Antibody replacements on a fungal carrier domain

The surface covered by the binder was a long loop and the neighbouring helices of the carrier domain of nonribosomal peptide synthetase 9 from Aspergillus fumigatus. The binder was an antibody Fv. All structures and binding effects here were computed, and none was measured.

Target: APSNRVEQDLQRVWEQILGILLDSVGVEDSFFHLGGDSIIAMQVVAEARSRGLDHSVQDINQLKTIKAIANKIGDVQ

Starting Fv: VH: QVQLQESGPGLVKPSETLSLTCTVSGYLIGSRNVFGWIRQPPGKGLEWIGSISVSGSTNYNPSLKTRVTISVDTSKNQFSLKLSSVTAADTAVYYCARLSEVVKKGSGPIHYVLRIWGQGTMVTVSS VL: QSALTQPPSASGSPGQSVTISCTGTSSDIGGDNYVSWYQQHPGKAPKLMIYEVSKRLSGVPDRFSGSKSGNTASLTVSGLQAEDEADYYCSSYLSDNITVFGGGTKLTVL

Structure prediction before any mutation:
Amino acid sequence: APSNRVEQDLQRVWEQILGILLDSVGVEDSFFHLGGDSIIAMQVVAEARSRGLDHSVQDINQLKTIKAIANKIGDVQ
Amino acid sequence: QVQLQESGPGLVKPSETLSLTCTVSGYLIGSRNVFGWIRQPPGKGLEWIGSISVSGSTNYNPSLKTRVTISVDTSKNQFSLKLSSVTAADTAVYYCARLSEVVKKGSGPIHYVLRIWGQGTMVTVSS
Amino acid sequence: QSALTQPPSASGSPGQSVTISCTGTSSDIGGDNYVSWYQQHPGKAPKLMIYEVSKRLSGVPDRFSGSKSGNTASLTVSGLQAEDEADYYCSSYLSDNITVFGGGTKLTVL
């Protein structure tokens, strides 16, 4: 499904930028719990944009989890 | 997808320095990334060489520590290995890898795994 | 010389189960230490199979299982298939931020 593809792409971005093993990430893990900060969030946004996933640092701050952010991206696109 | 590719001379003379580069493709190296080098002599097992974080912090195998330098160059999206004073015992396939932190669920120890590996490159030390 | 001891070889017929041991000390395998397992087919780089002692990476068949008791970790391959013929390495990440590997086990499918 389109939202599942967006979620999968965002998961890969988080894995790469945060340096974490995605398989170990829980569904309720927030970006900040995983070691993210505003500088890392900018890196996520930039990398996601290169893959056609448009969102903002504010989206990360407000929505926090991969699933919530991916749902927003999928709803707009 | 993310790919790692080793490059460098396949033949190195004894007493010289082995020098390898790993090129990262598919994304730009970020501040949270940790990279490592592993080697495997022909017909033998895997041996950890060491790791580097993008901040420059290194952790080397104690048996190799005096001869090893690992560095990262984010402007080239690469990291590298130098191993000085090589002998025939340093003949091996050399792998680069990206380490991934296993998300801990409590106060347990930090745990890293080698999630993404390069294809490996054979380096022979011979006169 | 590896820090972790594995048998050099193991074998089984298709459909059987094979267990590969990885023995160390309380400083690398025992206690709270985590163990991972890597599979390596000839001419290829190793790939991660098991992390955190018993957790399978996504895409790894459930016939691969990991466990630990005392200072010995074990990888069990049930329902053995021809493609399981490979070298298997255990690994631990130590408190001084160094990775160690077992000596490796060549698994032969008869």
């Amino acid at each position: 499904a389109p939202s599942n593809r967006v979620e999968q792409d965002l998961q890969r971005v988080w894995e790469q930028i945060l340096g974490i093993l995605l398989d170990s990430v829980g569904v309720e893990d927030s970006f900040f719990h995983l070691g993210g900060d505003s500088i890392i969030a900018m890196q996520v946004v930039a990398e996601a944009r290169s893959r056609g996933l448009d969102h903002s640092v504010q989206d990360i701050n407000q929505l926090k989890t991969i699933k919530a952010i991916a749902n927003k991206i999928g709803d707009v696109q | 997808q993310v790919q790692l590719q080793e490059s460098g001379p396949g033949l190195v003379k004894p007493s010289e320095t082995l020098s390898l580069t790993c090129t990262v493709s598919g994304y730009l190296i970020g501040s949270r990334n940790v990279f490592g080098w592993i080697r495997q002599p022909p017909g033998k097992g895997l041996e950890w060489i060491g790791s580097i974080s993008v901040s420059g912090s290194t952790n080397y195998n104690p048996s190799l520590k005096t001869r090893v330098t690992i560095s990262v160059d984010t402007s080239k999206n690469q990291f590298s290995l130098k191993l000085s004073s090589v002998t025939a015992a340093d003949t091996a396939v050399y792998y680069c890898a990206r380490l991934s932190e296993v998300v801990k669920k409590g106060s347990g120890p930090i745990h890293y795994v080698l999630r993404i590996w390069g294809q490996g490159t054979m380096v022979t030390v011979s006169s | 010389q590896s820090a972790l001891t594995q048998p050099p070889s193991a074998s089984g017929s298709p459909g059987q189960s094979v267990t590969i041991s990885c023995t160390g000390t309380s400083s690398d395998i025992g206690g709270d230490n985590y163990v991972s397992w890597y599979q390596q087919h000839p001419g290829k780089a190793p790939k991660l199979m098991i992390y955190e002692v018993s957790k399978r990476l996504s895409g790894v068949p459930d016939r691969f299982s990991g466990s630990k008791s005392g200072n010995t970790a074990s990888l069990t391959v049930s329902g053995l298939q021809a493609e399981d013929e490979a070298d298997y390495y255990c690994s631990s990440y130590l408190s001084d931020n160094i990775t160690v590997f077992g000596g490796g086990t060549k698994l032969t499918v008869l």

H: and L: mark the heavy and light chains, each numbered sequentially, and unprefixed residues belong to the target. Each design was made from the baseline, the best sequence so far, and compared with it.

Design 1. The replacements were H:S31→N/H:R32→S/H:E101→S/H:K105→T. In CDR-H1, H:S31 had grazed I40 and Q43, while H:R32 lay against L18, G35 and I40. In CDR-H3, H:E101 had paired backbones with G19 and L21, and H:K105 had no steady contact. Predicted affinity was far lower. No reliable pose emerged, leaving the cause uncertain.

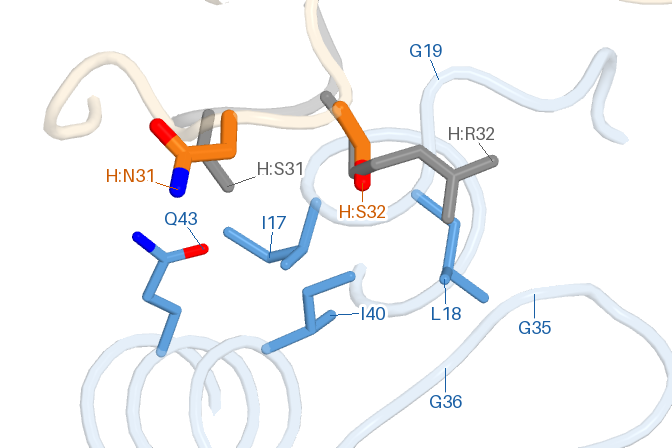
H:R32→S/H:S31→N near L18, G35 and I40, with old side chains gray, new ones orange and target residues blue. Dashes in these pictures mark polar contacts in a single prediction; the text follows the consensus of the predictions, so the two can differ.

Design 2. Before H:G30→K/H:S31→T/H:R98→I/H:S100→R, H:G30 had been free, H:S31 had grazed I40 and Q43, H:R98 had brushed E15 and Q16, and H:S100 had touched L21. The design was far less likely to bind, by the model. It could not be placed confidently, so contacts offered no explanation.

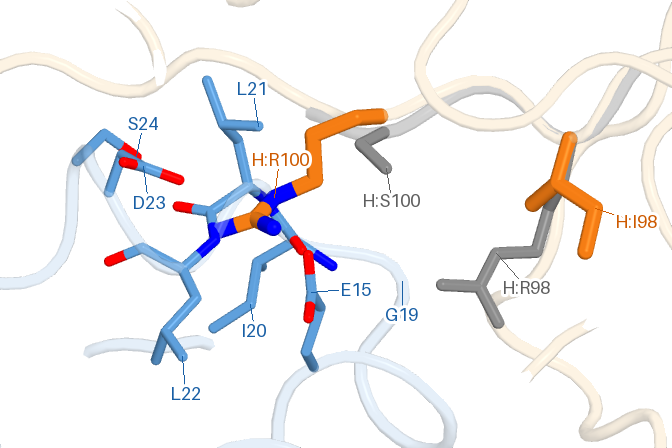
H:S100→R/H:R98→I, laid onto the baseline pose, near E15, G19 and L21.

Design 3. H:G30→N/H:R32→I/H:E101→R/H:K105→R altered two non-contacting residues, the arginine against L18, G35 and I40, and the glutamate paired with G19 and L21. Predicted affinity was higher, and this became the baseline. H:N30 hydrogen-bonded to Q43 and the I17 backbone and touched I40, while H:I32 covered L18 and I40. H:R101 kept the pairing and reached I20 and the L34 backbone. H:R105 bonded to the S24 backbone and formed a salt bridge with D29. The added polar anchors probably helped together.

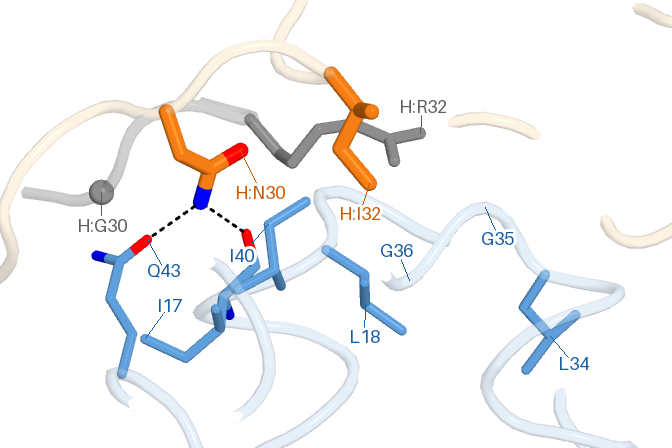
H:R32→I/H:G30→N near I17, L18, I40 and Q43.

Design 4. In H:L99→Q/H:R115→G, the leucine had brushed G19 and the arginine had rested on L21. The modelled interface improved, and both replacements were carried forward. The new residues hardly touched the target, but H:V102 and L:L48 gained packing against L21, as did H:R98 against G19. Removing a bulky, charged side chain may have let nonpolar neighbours close around L21.

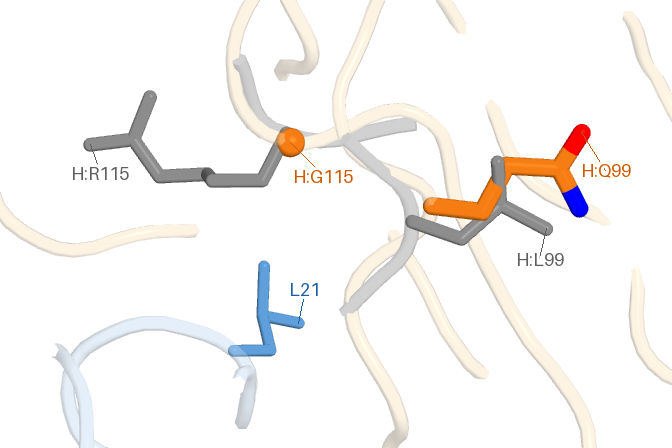
H:R115→G/H:L99→Q beside L21.

Design 5. H:S31→Y/H:N33→S replaced a serine grazing I40 and an asparagine bonded to the I17 backbone. The result was far inferior by the score. H:Y31 reached D37, I39 and I40, but H:S33 made no steady contact and H:V102 left L21. The new peripheral contacts apparently could not offset these losses.

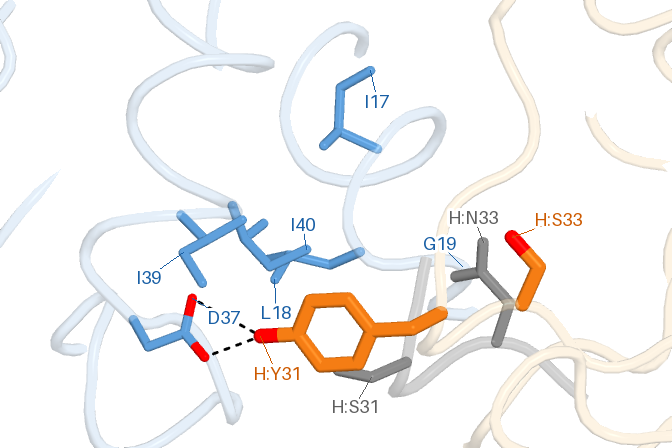
H:S31→Y/H:N33→S near I17, D37, I39 and I40.

Design 6. Next came H:Y27→F/H:L28→I/H:N33→W/L:S58→F. H:Y27 and H:N33 had engaged I17, the H:L28 backbone had bonded to Q43, and L:S58 had touched L22 and bonded to D23. This Fv was predicted to bind much more weakly. The aromatic rings all found packing, but hydrogen bonds to Q43, D23, E15 and S24 disappeared, which probably mattered more.

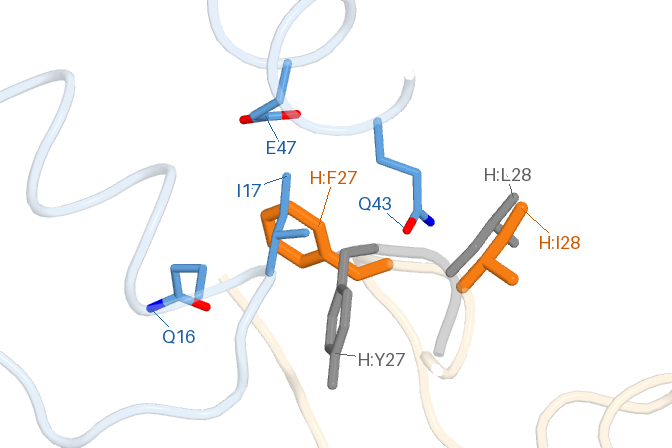
H:Y27→F/H:L28→I near Q16, I17, Q43 and E47.

Design 7. Before H:N33→Y/H:V103→Y, the asparagine had bonded to the I17 backbone, and the valine had nestled among I20, S24, V25 and L34. The modelled interface deteriorated sharply. H:Y33 added contacts with Q16 and G19, but H:Y103 kept only L34 and its backbone bond to S24. The ring was perhaps too large for this hydrophobic patch.

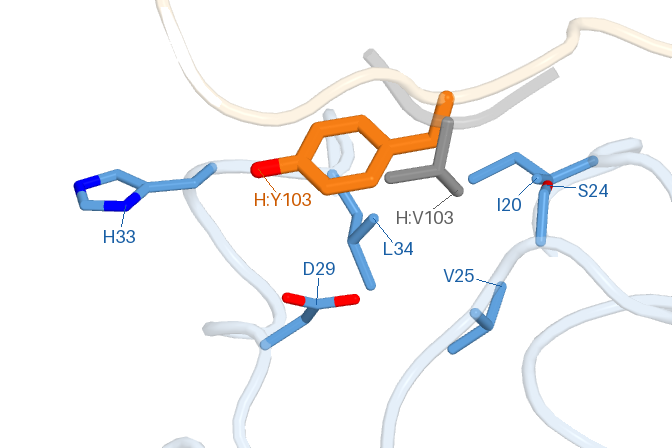
H:V103→Y near I20, S24, V25 and L34.

Design 8. H:R98→Y/H:R105→F/L:Y51→K exchanged the arginines bonded to the E15 and Q16 backbones and to S24 and D29, plus a framework tyrosine on L21. Predicted affinity was much lower. The pose shifted: H:Y98 met G19 and L21, L:K51 formed a salt bridge with D23, and H:F105 made no steady contact. Both arginines may have helped hold the earlier orientation.

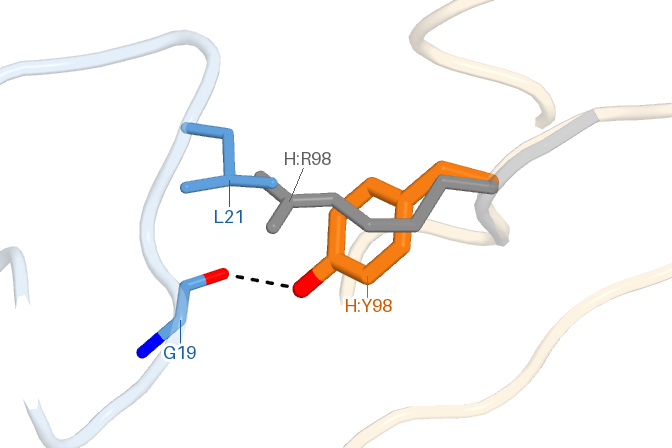
H:R98→Y near G19 and L21, with the old binder laid onto the new pose.

Design 9. In H:Y27→H/H:L28→I/H:S31→D/H:R101→Y, the first three residues had met I17, Q43 and, faintly, I40, while H:R101 had engaged G19, I20, L21 and L34. The design was inferior by the score. H:H27 and H:I28 preserved their contacts, and H:D31 had none. H:Y101 kept the backbone pairing but lost the L34 bond, one plausible cost.

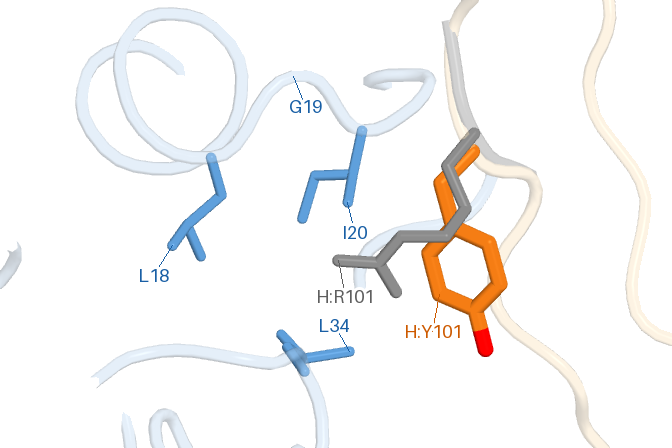
H:R101→Y near G19, I20 and L34.

Design 10. H:L28→P/H:N30→L/L:Y51→V changed both hydrogen-bond partners of Q43 and the tyrosine on L21. By the model, binding was far less likely. L:V51 still touched L21, but H:P28 and H:L30 merely rested against Q43, and the I17 backbone lost its partners. Proline lacks a backbone NH and leucine lacks a side-chain amide, which likely explained the missing bonds.

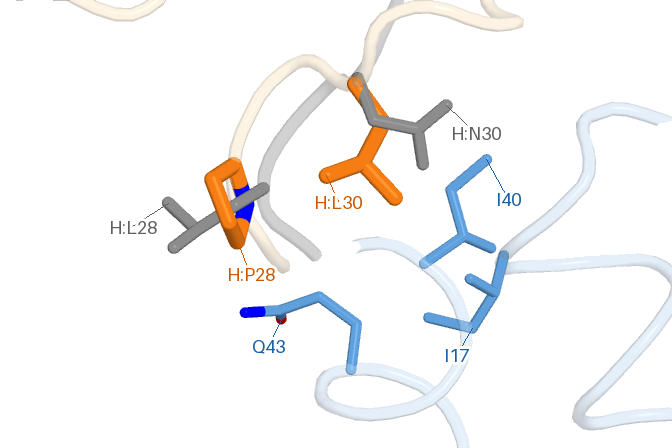
H:N30→L/H:L28→P near I17, I40 and Q43.

Design 11. Of the residues in H:S53→R/H:S100→D/L:D32→N, only H:S100 had contacted the target, at L21. This Fv was predicted to bind more tightly and became the baseline. H:D100 touched both I20 and L21, while the other two stayed out of contact. The extra packing may have helped, although changes in charge could also have contributed.

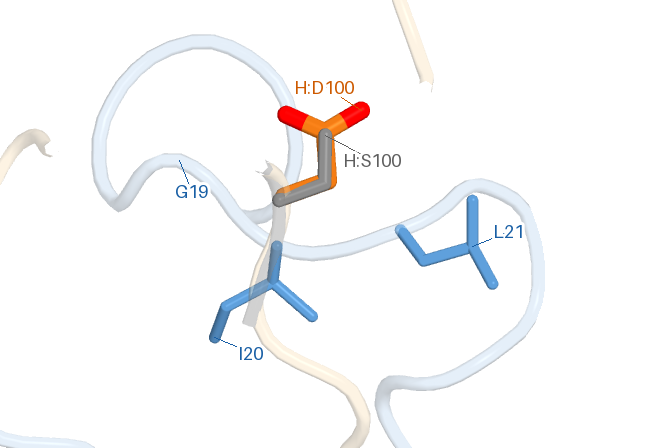
H:S100→D near G19, I20 and L21.

Design 12. Before H:N30→D/L:S58→V, the asparagine had engaged I17, I40 and Q43, and the serine had touched L22 and bonded to D23. Predicted affinity fell steeply. H:D30 only brushed Q43, H:I32 left L18 and I40, and L:V58 kept only L22. Neither new side chain could donate a hydrogen bond, a likely handicap facing a backbone carbonyl or an aspartate.

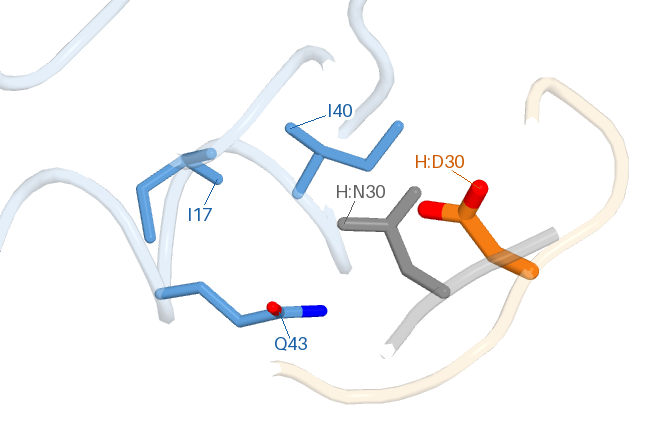
H:N30→D near I17, I40 and Q43.

Design 13. H:V34→L/H:R101→Y/H:L114→P changed two non-contacting residues and the arginine engaging G19, I20, L21 and L34. The modelled interface deteriorated. H:Y101 again lacked the L34 bond, and CDR-H1 lost bonds to Q43 and I17. The repeat suggested a role for arginine's reach, though the other replacements may have reshaped the loops.

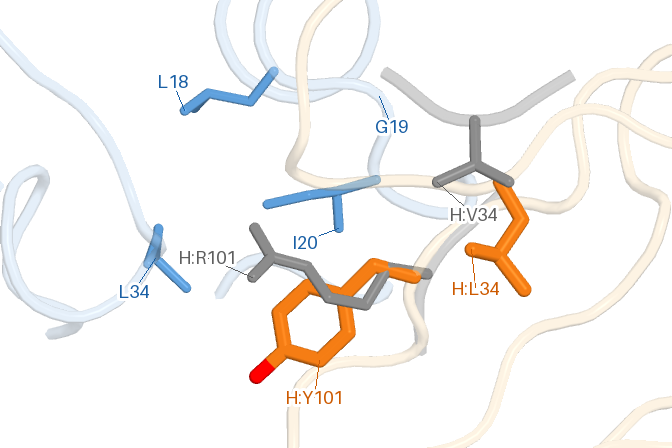
H:R101→Y/H:V34→L near G19, I20 and L34.

Design 14. H:N30→G/H:I32→R/H:D100→S restored three starting residues in place of those meeting I17, I40 and Q43, L18 and I40, and I20 and L21. The outcome was far inferior by the score. H:R32 gained a G35 bond and a D37 salt bridge, but H:G30 made no hydrogen bonds and H:S100 lost I20. The salt bridge seemed a poor substitute.

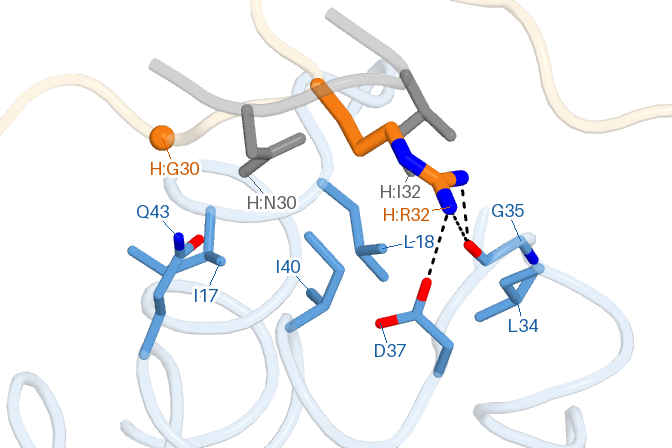
H:I32→R/H:N30→G near I17, D37, I40 and Q43.

Design 15. In H:D100→R/H:V103→L/H:R105→G, the old residues had touched I20 and L21, filled the patch at V25 and L34, and held S24 and D29. Binding was predicted to be much weaker. H:R100 gained backbone partners at E15 and I20, while H:R98 lost E15. H:L103 retained its packing, but both S24 bonds and the D29 salt bridge vanished, probably loosening CDR-H3.

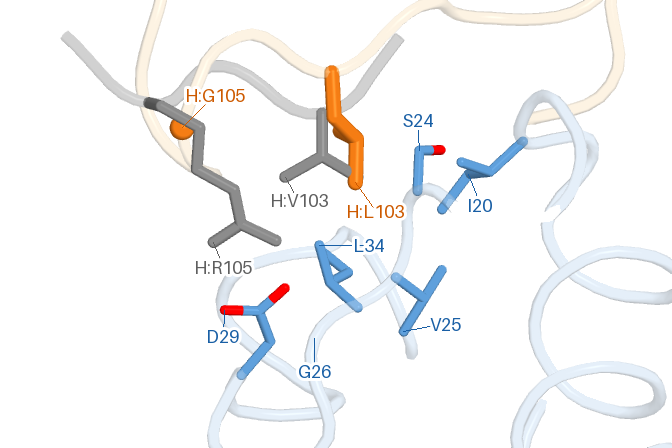
H:V103→L/H:R105→G near S24, V25, D29 and L34.

Design 16. Before H:Y27→V/H:S31→L/H:V103→S/H:V113→Y, these positions had met I17, I40 (faintly), the patch at V25 and L34, and L21, respectively. The design was much less likely to bind, by the model. H:V27 and H:Y113 kept their partners, and H:L31 had none. H:S103 lost L34, and H:R105 lost its S24 bond. Serine was perhaps too small and polar here.

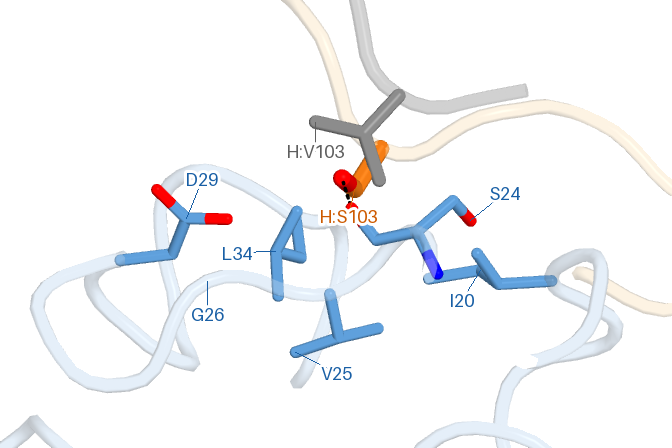
H:V103→S near I20, S24, V25 and L34.

Design 17. H:Y27→M/H:L28→Y/H:V103→L replaced residues that had touched I17, bonded to Q43, and engaged I20, S24, V25 and L34. Predicted affinity was lower. H:M27 kept I17, but H:Y28 scarcely reached Q43 and H:L103 lost S24. Leucine again preserved the nonpolar contacts without the backbone bond, suggesting that valine's compact shape mattered.

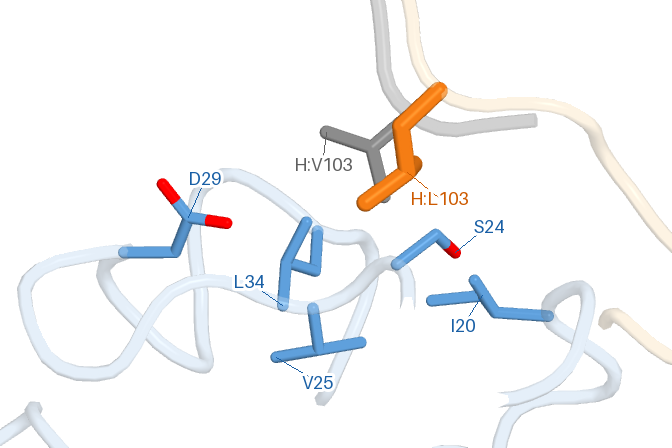
H:V103→L near I20, S24, V25 and L34.

Design 18. In H:N30→H/H:I32→Y/H:G115→A, the asparagine had engaged I17, I40 and Q43, the isoleucine had covered L18 and I40, and the glycine had brushed L21. The modelled interface deteriorated greatly. H:H30 kept I17 and I40 and gained L18 but lost Q43, while H:Y32 only grazed G35 and I40. H:A115 still brushed L21, which L:L48 left. The larger residues may have crowded both sites.

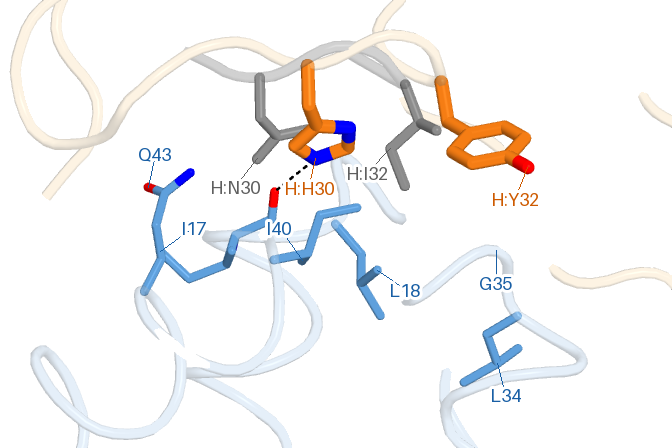
H:N30→H/H:I32→Y near L18, I40 and Q43.

The best overall was design 11, which combined its replacements with those of designs 3 and 4. It was far superior to the start by the score, with a confidently predicted interface.

Final Fv: VH: QVQLQESGPGLVKPSETLSLTCTVSGYLINSINVFGWIRQPPGKGLEWIGSIRVSGSTNYNPSLKTRVTISVDTSKNQFSLKLSSVTAADTAVYYCARQDRVVKRGSGPIHYVLGIWGQGTMVTVSS VL: QSALTQPPSASGSPGQSVTISCTGTSSDIGGNNYVSWYQQHPGKAPKLMIYEVSKRLSGVPDRFSGSKSGNTASLTVSGLQAEDEADYYCSSYLSDNITVFGGGTKLTVL

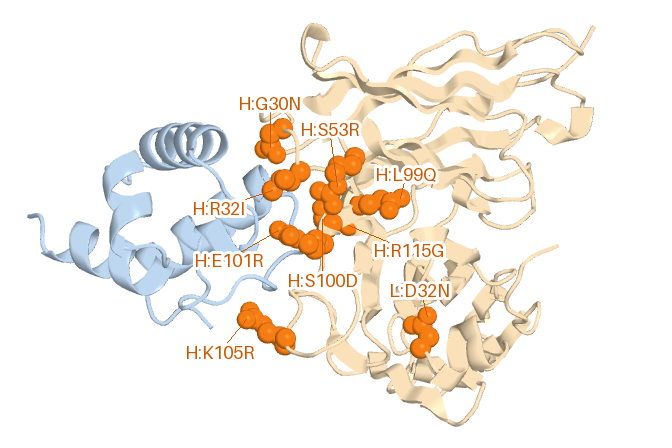
The final complex, with the target pale blue, the binder pale orange and side chains differing from the start as orange spheres.

Because replacements always came in groups, preferences at single positions remained inferences. On the helical side, the predictions favored an amide at H:N30 to link I17 and Q43, another at H:N33, aliphatic H:I32 over L18 and I40, and a backbone bond from H:L28 to Q43. Along the loop, they favored compact, nonpolar H:V103 among I20, V25 and L34, with H:D100 beside I20. L21 was best surrounded by H:V102, H:V113, L:L48, L:Y51 and L:L57, with glycine at H:115. Long hydrogen-bond donors suited H:R98, H:R101 and H:R105, which reached the target backbone and D29, while the hydroxyl of L:S58 suited D23. The predictions argued against aromatic bulk at H:32, H:33 and H:103, and against giving up these hydrogen bonds for extra packing or a peripheral salt bridge.